Substitutions in a minibinder against an M1 aminopeptidase domain

The target is a protein from Burkholderiales containing a peptidase M1 alanyl aminopeptidase C-terminal domain. Its site combines a largely hydrophobic helical surface with loops toward the N-terminus, and the binder is a 67-residue minibinder built from beta strands.

Target sequence: MAVAIEHPAFKMNNPNRVRSVIHAFCLNNPASFHQADGSGYAFCAESVLALDPINPQVAARLARGLDRWRHFAQPYQGHMLSALKQVAACETLSADVKEVVSKALAS

Starting binder: SKYTLRVLPLKSGEYLGILLSENDPDDFHFAKLEENKDGTFNVYFEIDGEDYVLIARAGEVVVIDFN

In silico complex, binder last:
Amino acid sequence: MAVAIEHPAFKMNNPNRVRSVIHAFCLNNPASFHQADGSGYAFCAESVLALDPINPQVAARLARGLDRWRHFAQPYQGHMLSALKQVAACETLSADVKEVVSKALAS
Amino acid sequence: SKYTLRVLPLKSGEYLGILLSENDPDDFHFAKLEENKDGTFNVYFEIDGEDYVLIARAGEVVVIDFN
Repeated sequence: MAVAIEHPAFKMNNPNRVRSVIHAFCLNNPASFHQADGSGYAFCAESVLALDPINPQVAARLARGLDRWRHFAQPYQGHMLSALKQVAACETLSADVKEVVSKALAS
Repeated sequence: SKYTLRVLPLKSGEYLGILLSENDPDDFHFAKLEENKDGTFNVYFEIDGEDYVLIARAGEVVVIDFN
């Protein structure tokens, strides 16, 4: 259940209070996204699926991170393909995400 | 600028922190999450070069208005 509330955000005065939370930043960071064990790609696929019912356009933008999978060496290529197949297997996929994933798989 | 902040549970048991604009699908920001023992999250994000923090729970929708 989503609850809409208005909430003030606070400017950070002390960055040392920030603790490591790996996964959200891997979507912004090439070195963290392209992990040899495929964990960044799997996180991306799950994020796409979670966002798709909320904001299909943003979900589609994330899915585009997997478009060029054929251009990567193994083991990256295989893991990127697996992530695309994971997204594609969703039967309730939005048109936006479906278009991106279908094109990536057909390339 | 008006955003909705979400802390989304993933099937893996991991979480995605994200700020979504109501008006611009190109205007979204990933948030760094730090889970607290009481089940809340410290949510860290950067907008226009400024760092912010707030506390949220998974499934909560937090409206952030930068007027």

All structures here are computed, and every statement about binding rests on prediction rather than measurement. The starting binder serves as the first working design.

The first variant carries E60M and V62T. The binder's loop residue Glu60 grazes target Val3, and its Val62, on strand 6, rests on target Ile5. Predicted affinity is essentially unchanged, so neither is kept. Met60 reaches Val3 and Ile5 while Thr62 meets target His7, suggesting an even trade.

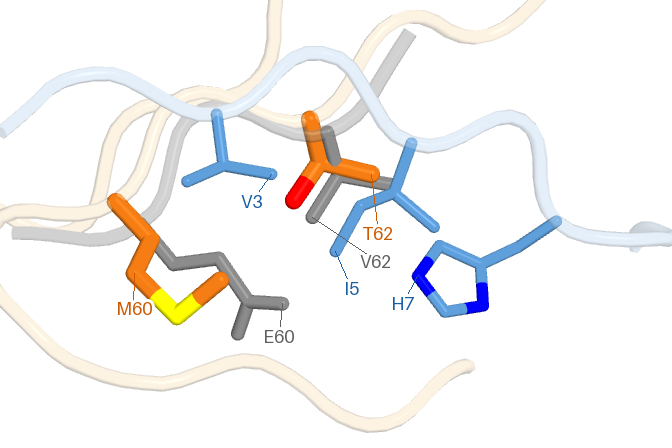
E60M and V62T near target Val3, Ile5 and His7, with old side chains gray, new ones orange and target residues blue. Each close-up shows one of several predicted models, with close polar atoms joined by dashes; a bond that most other predictions lack is treated as absent in the text.

F30W and K32F alter strand 3, where Phe30 lies against target Leu27, Asn28 and Leu62, and Lys32 against target Val18, Val21 and Phe25. The pair is predicted to destabilize the complex greatly and is dropped. Trp30 touches target Cys26 and Leu62, and Phe32 touches Val21 and Ile22. The bulkier rings may fit these loops poorly, though either could be responsible.

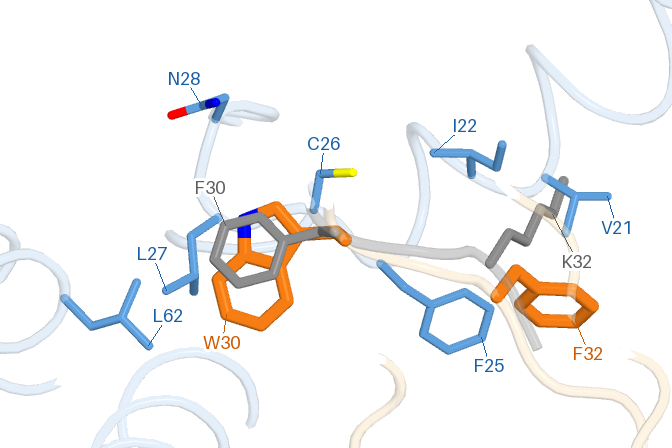
F30W and K32F with target Val21, Ile22, Cys26 and Leu62.

Y44E and E50K replace the binder's Tyr44, which contacts target Met12 and Val18, and Glu50, which forms a salt bridge with target Lys11. They are predicted to be harmless but bring no gain, and are left out. The binder shifts, Glu44 skims target Phe10, and Lys50 has no lasting partner. The original contacts appear dispensable, perhaps offset by binder Lys37 meeting target Asn16.

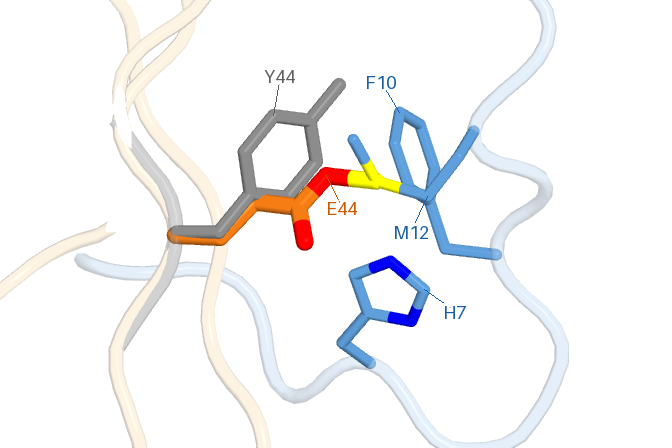
Y44E near target His7, Phe10 and Met12, with the old binder overlaid on the new pose.

F30S takes the ring away from target Leu27, Asn28 and Leu62, while L54M changes a strand 5 residue without regular target contact. This variant is predicted to bind much more weakly and is discarded. In a shifted pose, Ser30 touches target Phe25 and hydrogen-bonds to Asn28, and Met54 brushes target Ile5. A hydrogen bond probably cannot repay the lost hydrophobic packing.

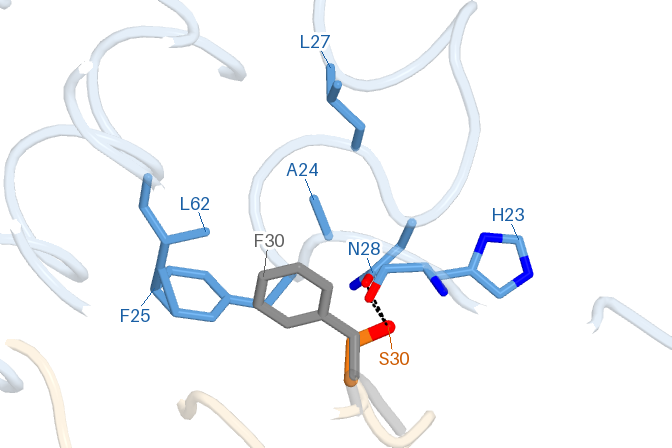
F30S among target Phe25, Leu27, Asn28 and Leu62.

L16D changes the strand 2 leucine seated on target Phe43, Ser47 and Leu51, and F30G removes the same Phe30 ring. Predicted affinity falls steeply, and the working design stands. The variant cannot be placed reliably on the target. Burying a carboxylate is costly, and glycine offers no side chain to pack, so both may contribute.

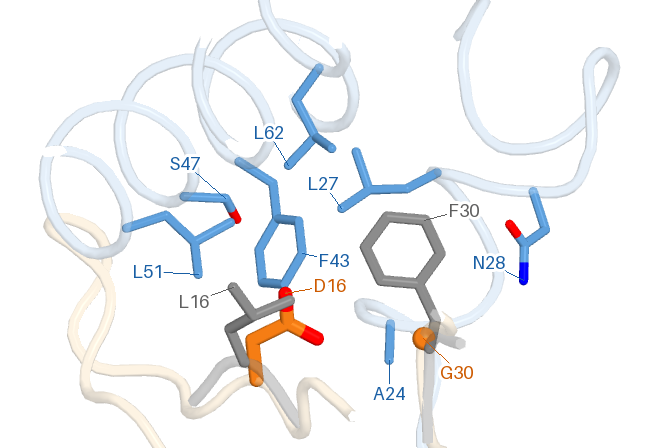
L16D and F30G, overlaid on the earlier pose, with target Leu27, Phe43, Leu51 and Leu62.

V53R and L54A sit together on strand 5. Val53 contacts target Met12 and makes a backbone hydrogen bond with target Phe10, while Leu54 has no steady partner. The pair is predicted to strengthen binding, and this variant becomes the working design. The binder repositions, with Arg53 lying against target Glu6 and forming a salt bridge to it. Ala54 stays out of contact, so the charge pair is the likelier cause.

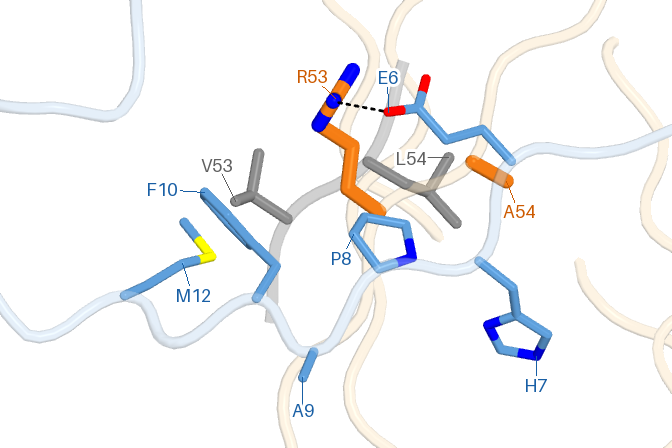
V53R and L54A near target Glu6, Phe10 and Met12.

L20M and E35D change Leu20, on strand 2 against target Val58, and Glu35, which just reaches target Val21. Predicted affinity holds level, and neither is adopted. Met20 spreads across target Leu51, Asn55 and Val58, while Asp35 loses touch. Methionine seems to preserve the hydrophobic fit, with no evident benefit from its reach.

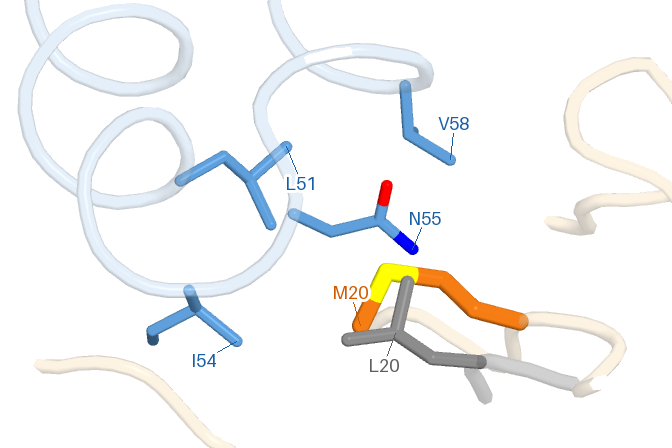
L20M with target Leu51, Asn55 and Val58.

F28Y and E34R fall on strand 3, where Phe28 nestles against target Val58, Arg61 and Leu62, and Glu34 now only grazes target Val21. The variant is predicted to bind about as tightly as the working design, which stays. Tyr28 keeps Val58 and Leu62 but not Arg61, and Arg34 touches target Ile22. Retaining an aromatic ring probably preserves what matters at position 28.

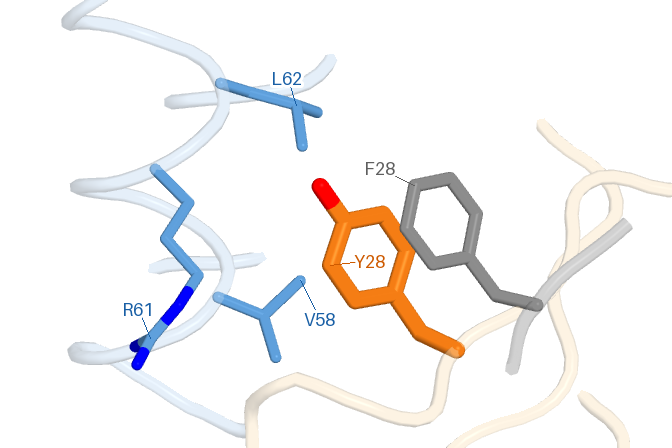
F28Y with target Val58, Arg61 and Leu62.

R53V puts valine back in place of the arginine paired with target Glu6, leaving Ala54 as it is. The substitution is predicted to be very harmful and is not kept. The pose moves, Val53 returns to target Met12, and binder Tyr44 loses that residue. This isolates the arginine: Ala54 alone does not deliver the earlier gain, and the salt bridge is a likely reason.

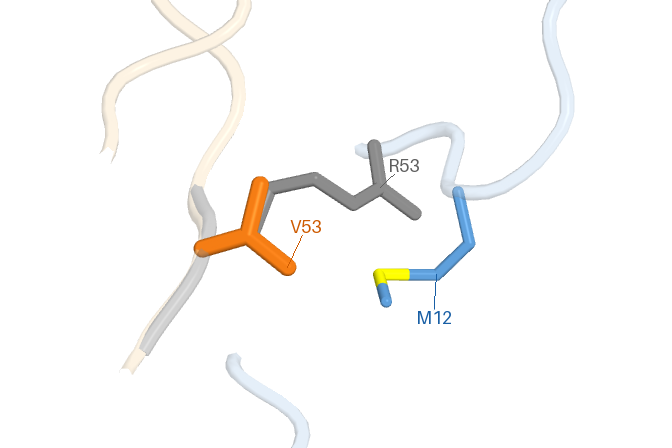
R53V beside target Met12, with the old binder overlaid on the new pose.

K32P and E34K replace Lys32, now resting on target Ile22, and Glu34, at the edge of target Val21. They are predicted to weaken binding severely and are set aside. No dependable pose emerges. Proline lacks the backbone NH used in strand pairing and may distort strand 3, though the lysine's share is unknown.

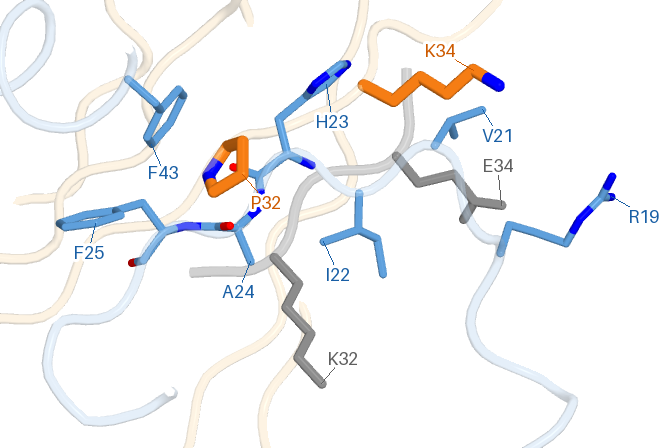
K32P and E34K, overlaid on the earlier pose, near target Arg19, Val21 and Ile22.

E34I and R53M put hydrophobic side chains where Glu34 brushes target Val21 and Arg53 pairs with target Glu6. Predicted affinity falls sharply, so Arg53 and Glu34 remain. The binder shifts, and neither new residue holds a contact. Methionine is long but uncharged, which suggests that length alone cannot replace arginine.

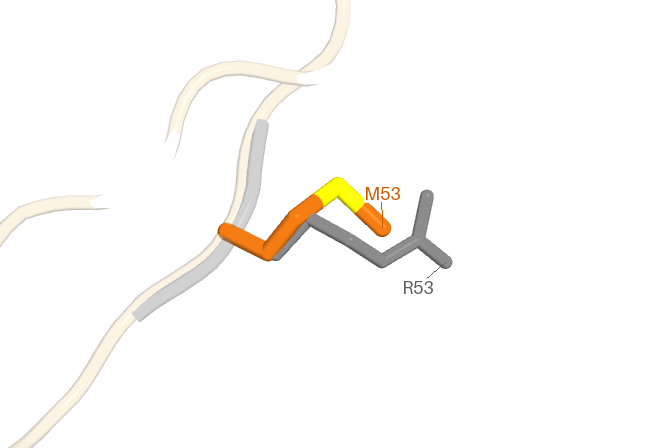
R53M, with the old binder overlaid on the new pose and no target residue close enough to draw.

R6Y changes the strand 1 arginine lying on target Ile54, and R53V again removes the partner of target Glu6. The combination is predicted to bind more weakly and is passed over. Tyr6 stays on Ile54, while Val53 only skims target Ile5 and Phe10. The missing salt bridge probably explains the loss, which is milder than with R53V alone, so Tyr6 may compensate somewhat.

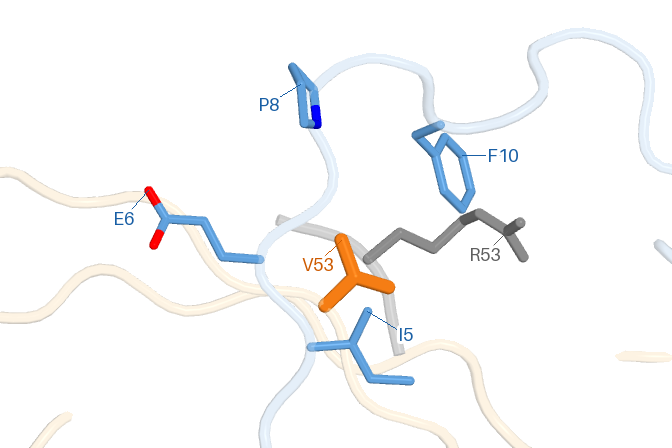
R53V near target Ile5, Glu6 and Phe10.

Y15R and Y52L replace the binder's Tyr15, lightly touching target His23 and Phe43, and Tyr52, resting on target His7. The variant is predicted to destabilize the complex substantially and is rejected. Its position on the target is uncertain. Such modest contacts hardly explain the drop, and either ring may also support the binder's sheet.

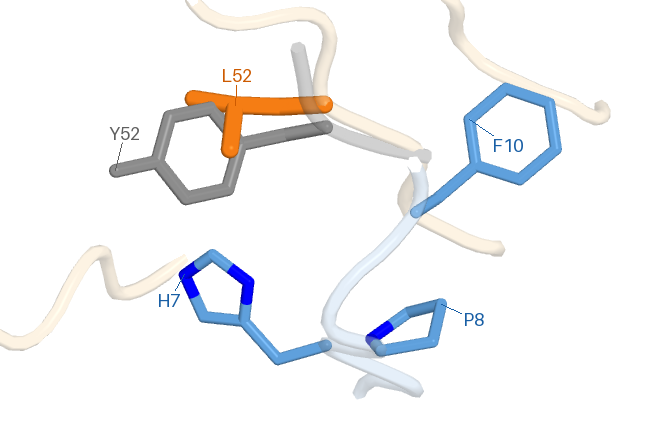
Y52L, overlaid on the earlier pose, near target His7, Pro8 and Phe10.

T4D changes a strand 1 threonine with no regular target contact. It is predicted to be helpful and joins the working design. Asp4 has no steady partner either, and binder Tyr44 loses target Met12, so the contacts do not explain the gain.

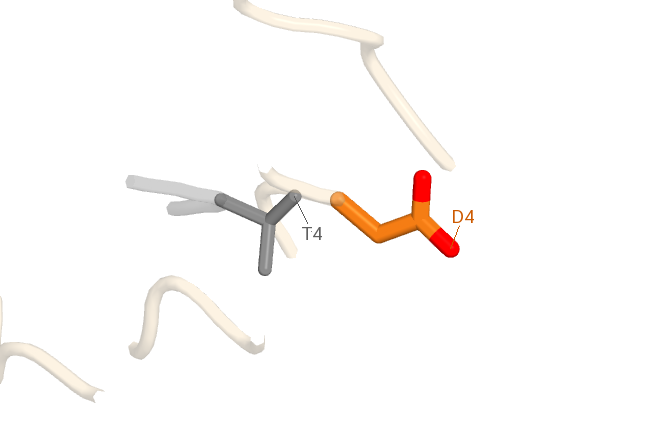
T4D, with no target residue close enough to draw.

R6H and K11P change the binder's Arg6, on target Ile54, and its loop residue Lys11, which grazes target Glu46. Predicted affinity rises, and both enter the working design. The pose adjusts, with His6 still on Ile54 and Pro11 settling against Glu46. Proline may stiffen the loop, and histidine may suit a hydrophobic neighbor better, but their effects cannot be separated.

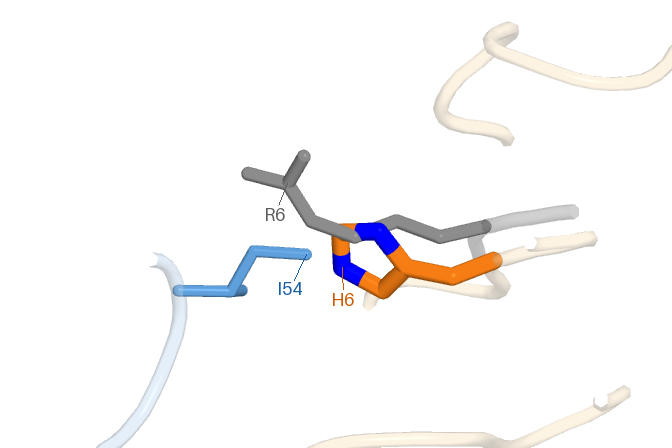
R6H beside target Ile54.

L20V shortens the side chain on target Val58, and R53Y replaces the arginine bridging to target Glu6. The pair is predicted to weaken binding and is not adopted. Val20 keeps Val58, and Tyr53 lies on target Glu6 and Lys11 without a salt bridge. Binder Glu34 gains one with target Arg17, but His6 leaves target Ile54 and Leu16 leaves target Leu51. Both the lost charge pair and looser helix packing may matter.

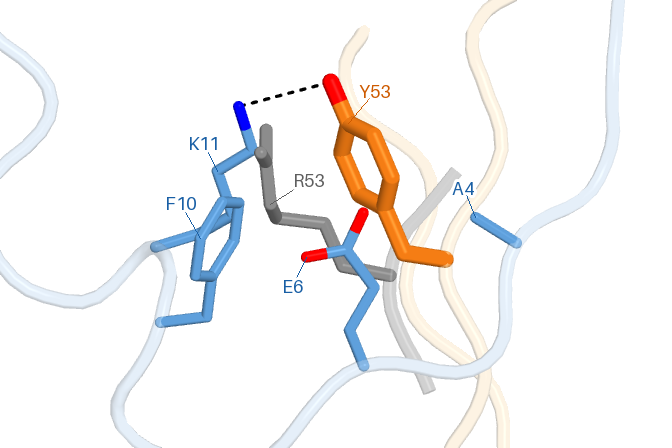
R53Y near target Ala4, Glu6, Phe10 and Lys11.

The best design carries T4D, R6H, K11P, V53R and L54A. It is predicted to bind far more tightly than the starting binder, with a confidently modelled interface.

Final binder: SKYDLHVLPLPSGEYLGILLSENDPDDFHFAKLEENKDGTFNVYFEIDGEDYRAIARAGEVVVIDFN

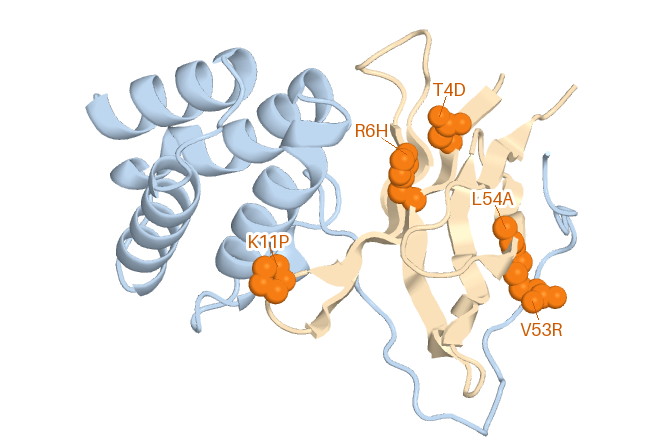
The final complex, with the target pale blue, the binder pale orange and side chains differing from the start as orange spheres.

The predictions favor hydrophobic cover for the target's helical surface. Binder Leu8, Leu10, Leu16 and Ile18 together cover target Phe43, Ala50, Leu51 and Ile54, although among these only Leu16 is varied. Target Val58 and Leu62 accept leucine or methionine at binder position 20 and an aromatic ring at 28. Phenylalanine is favored at 30, against target Ala24, Cys26 and Leu62, since variants with larger or smaller residues all fare badly, albeit alongside other substitutions.

Among polar contacts, the clearest predicted preference is for Arg53 opposite target Glu6. Binder Asp26 pairs with target Arg61 and Ser12 hydrogen-bonds to target Glu46, both untested. His6 with Pro11 is favored as a pair, as is Asp4 for unclear reasons. The predictions argue against an uncharged residue at 53 and, more tentatively, against a buried charge at 16, proline within strand 3, or replacing Tyr15 and Tyr52 together.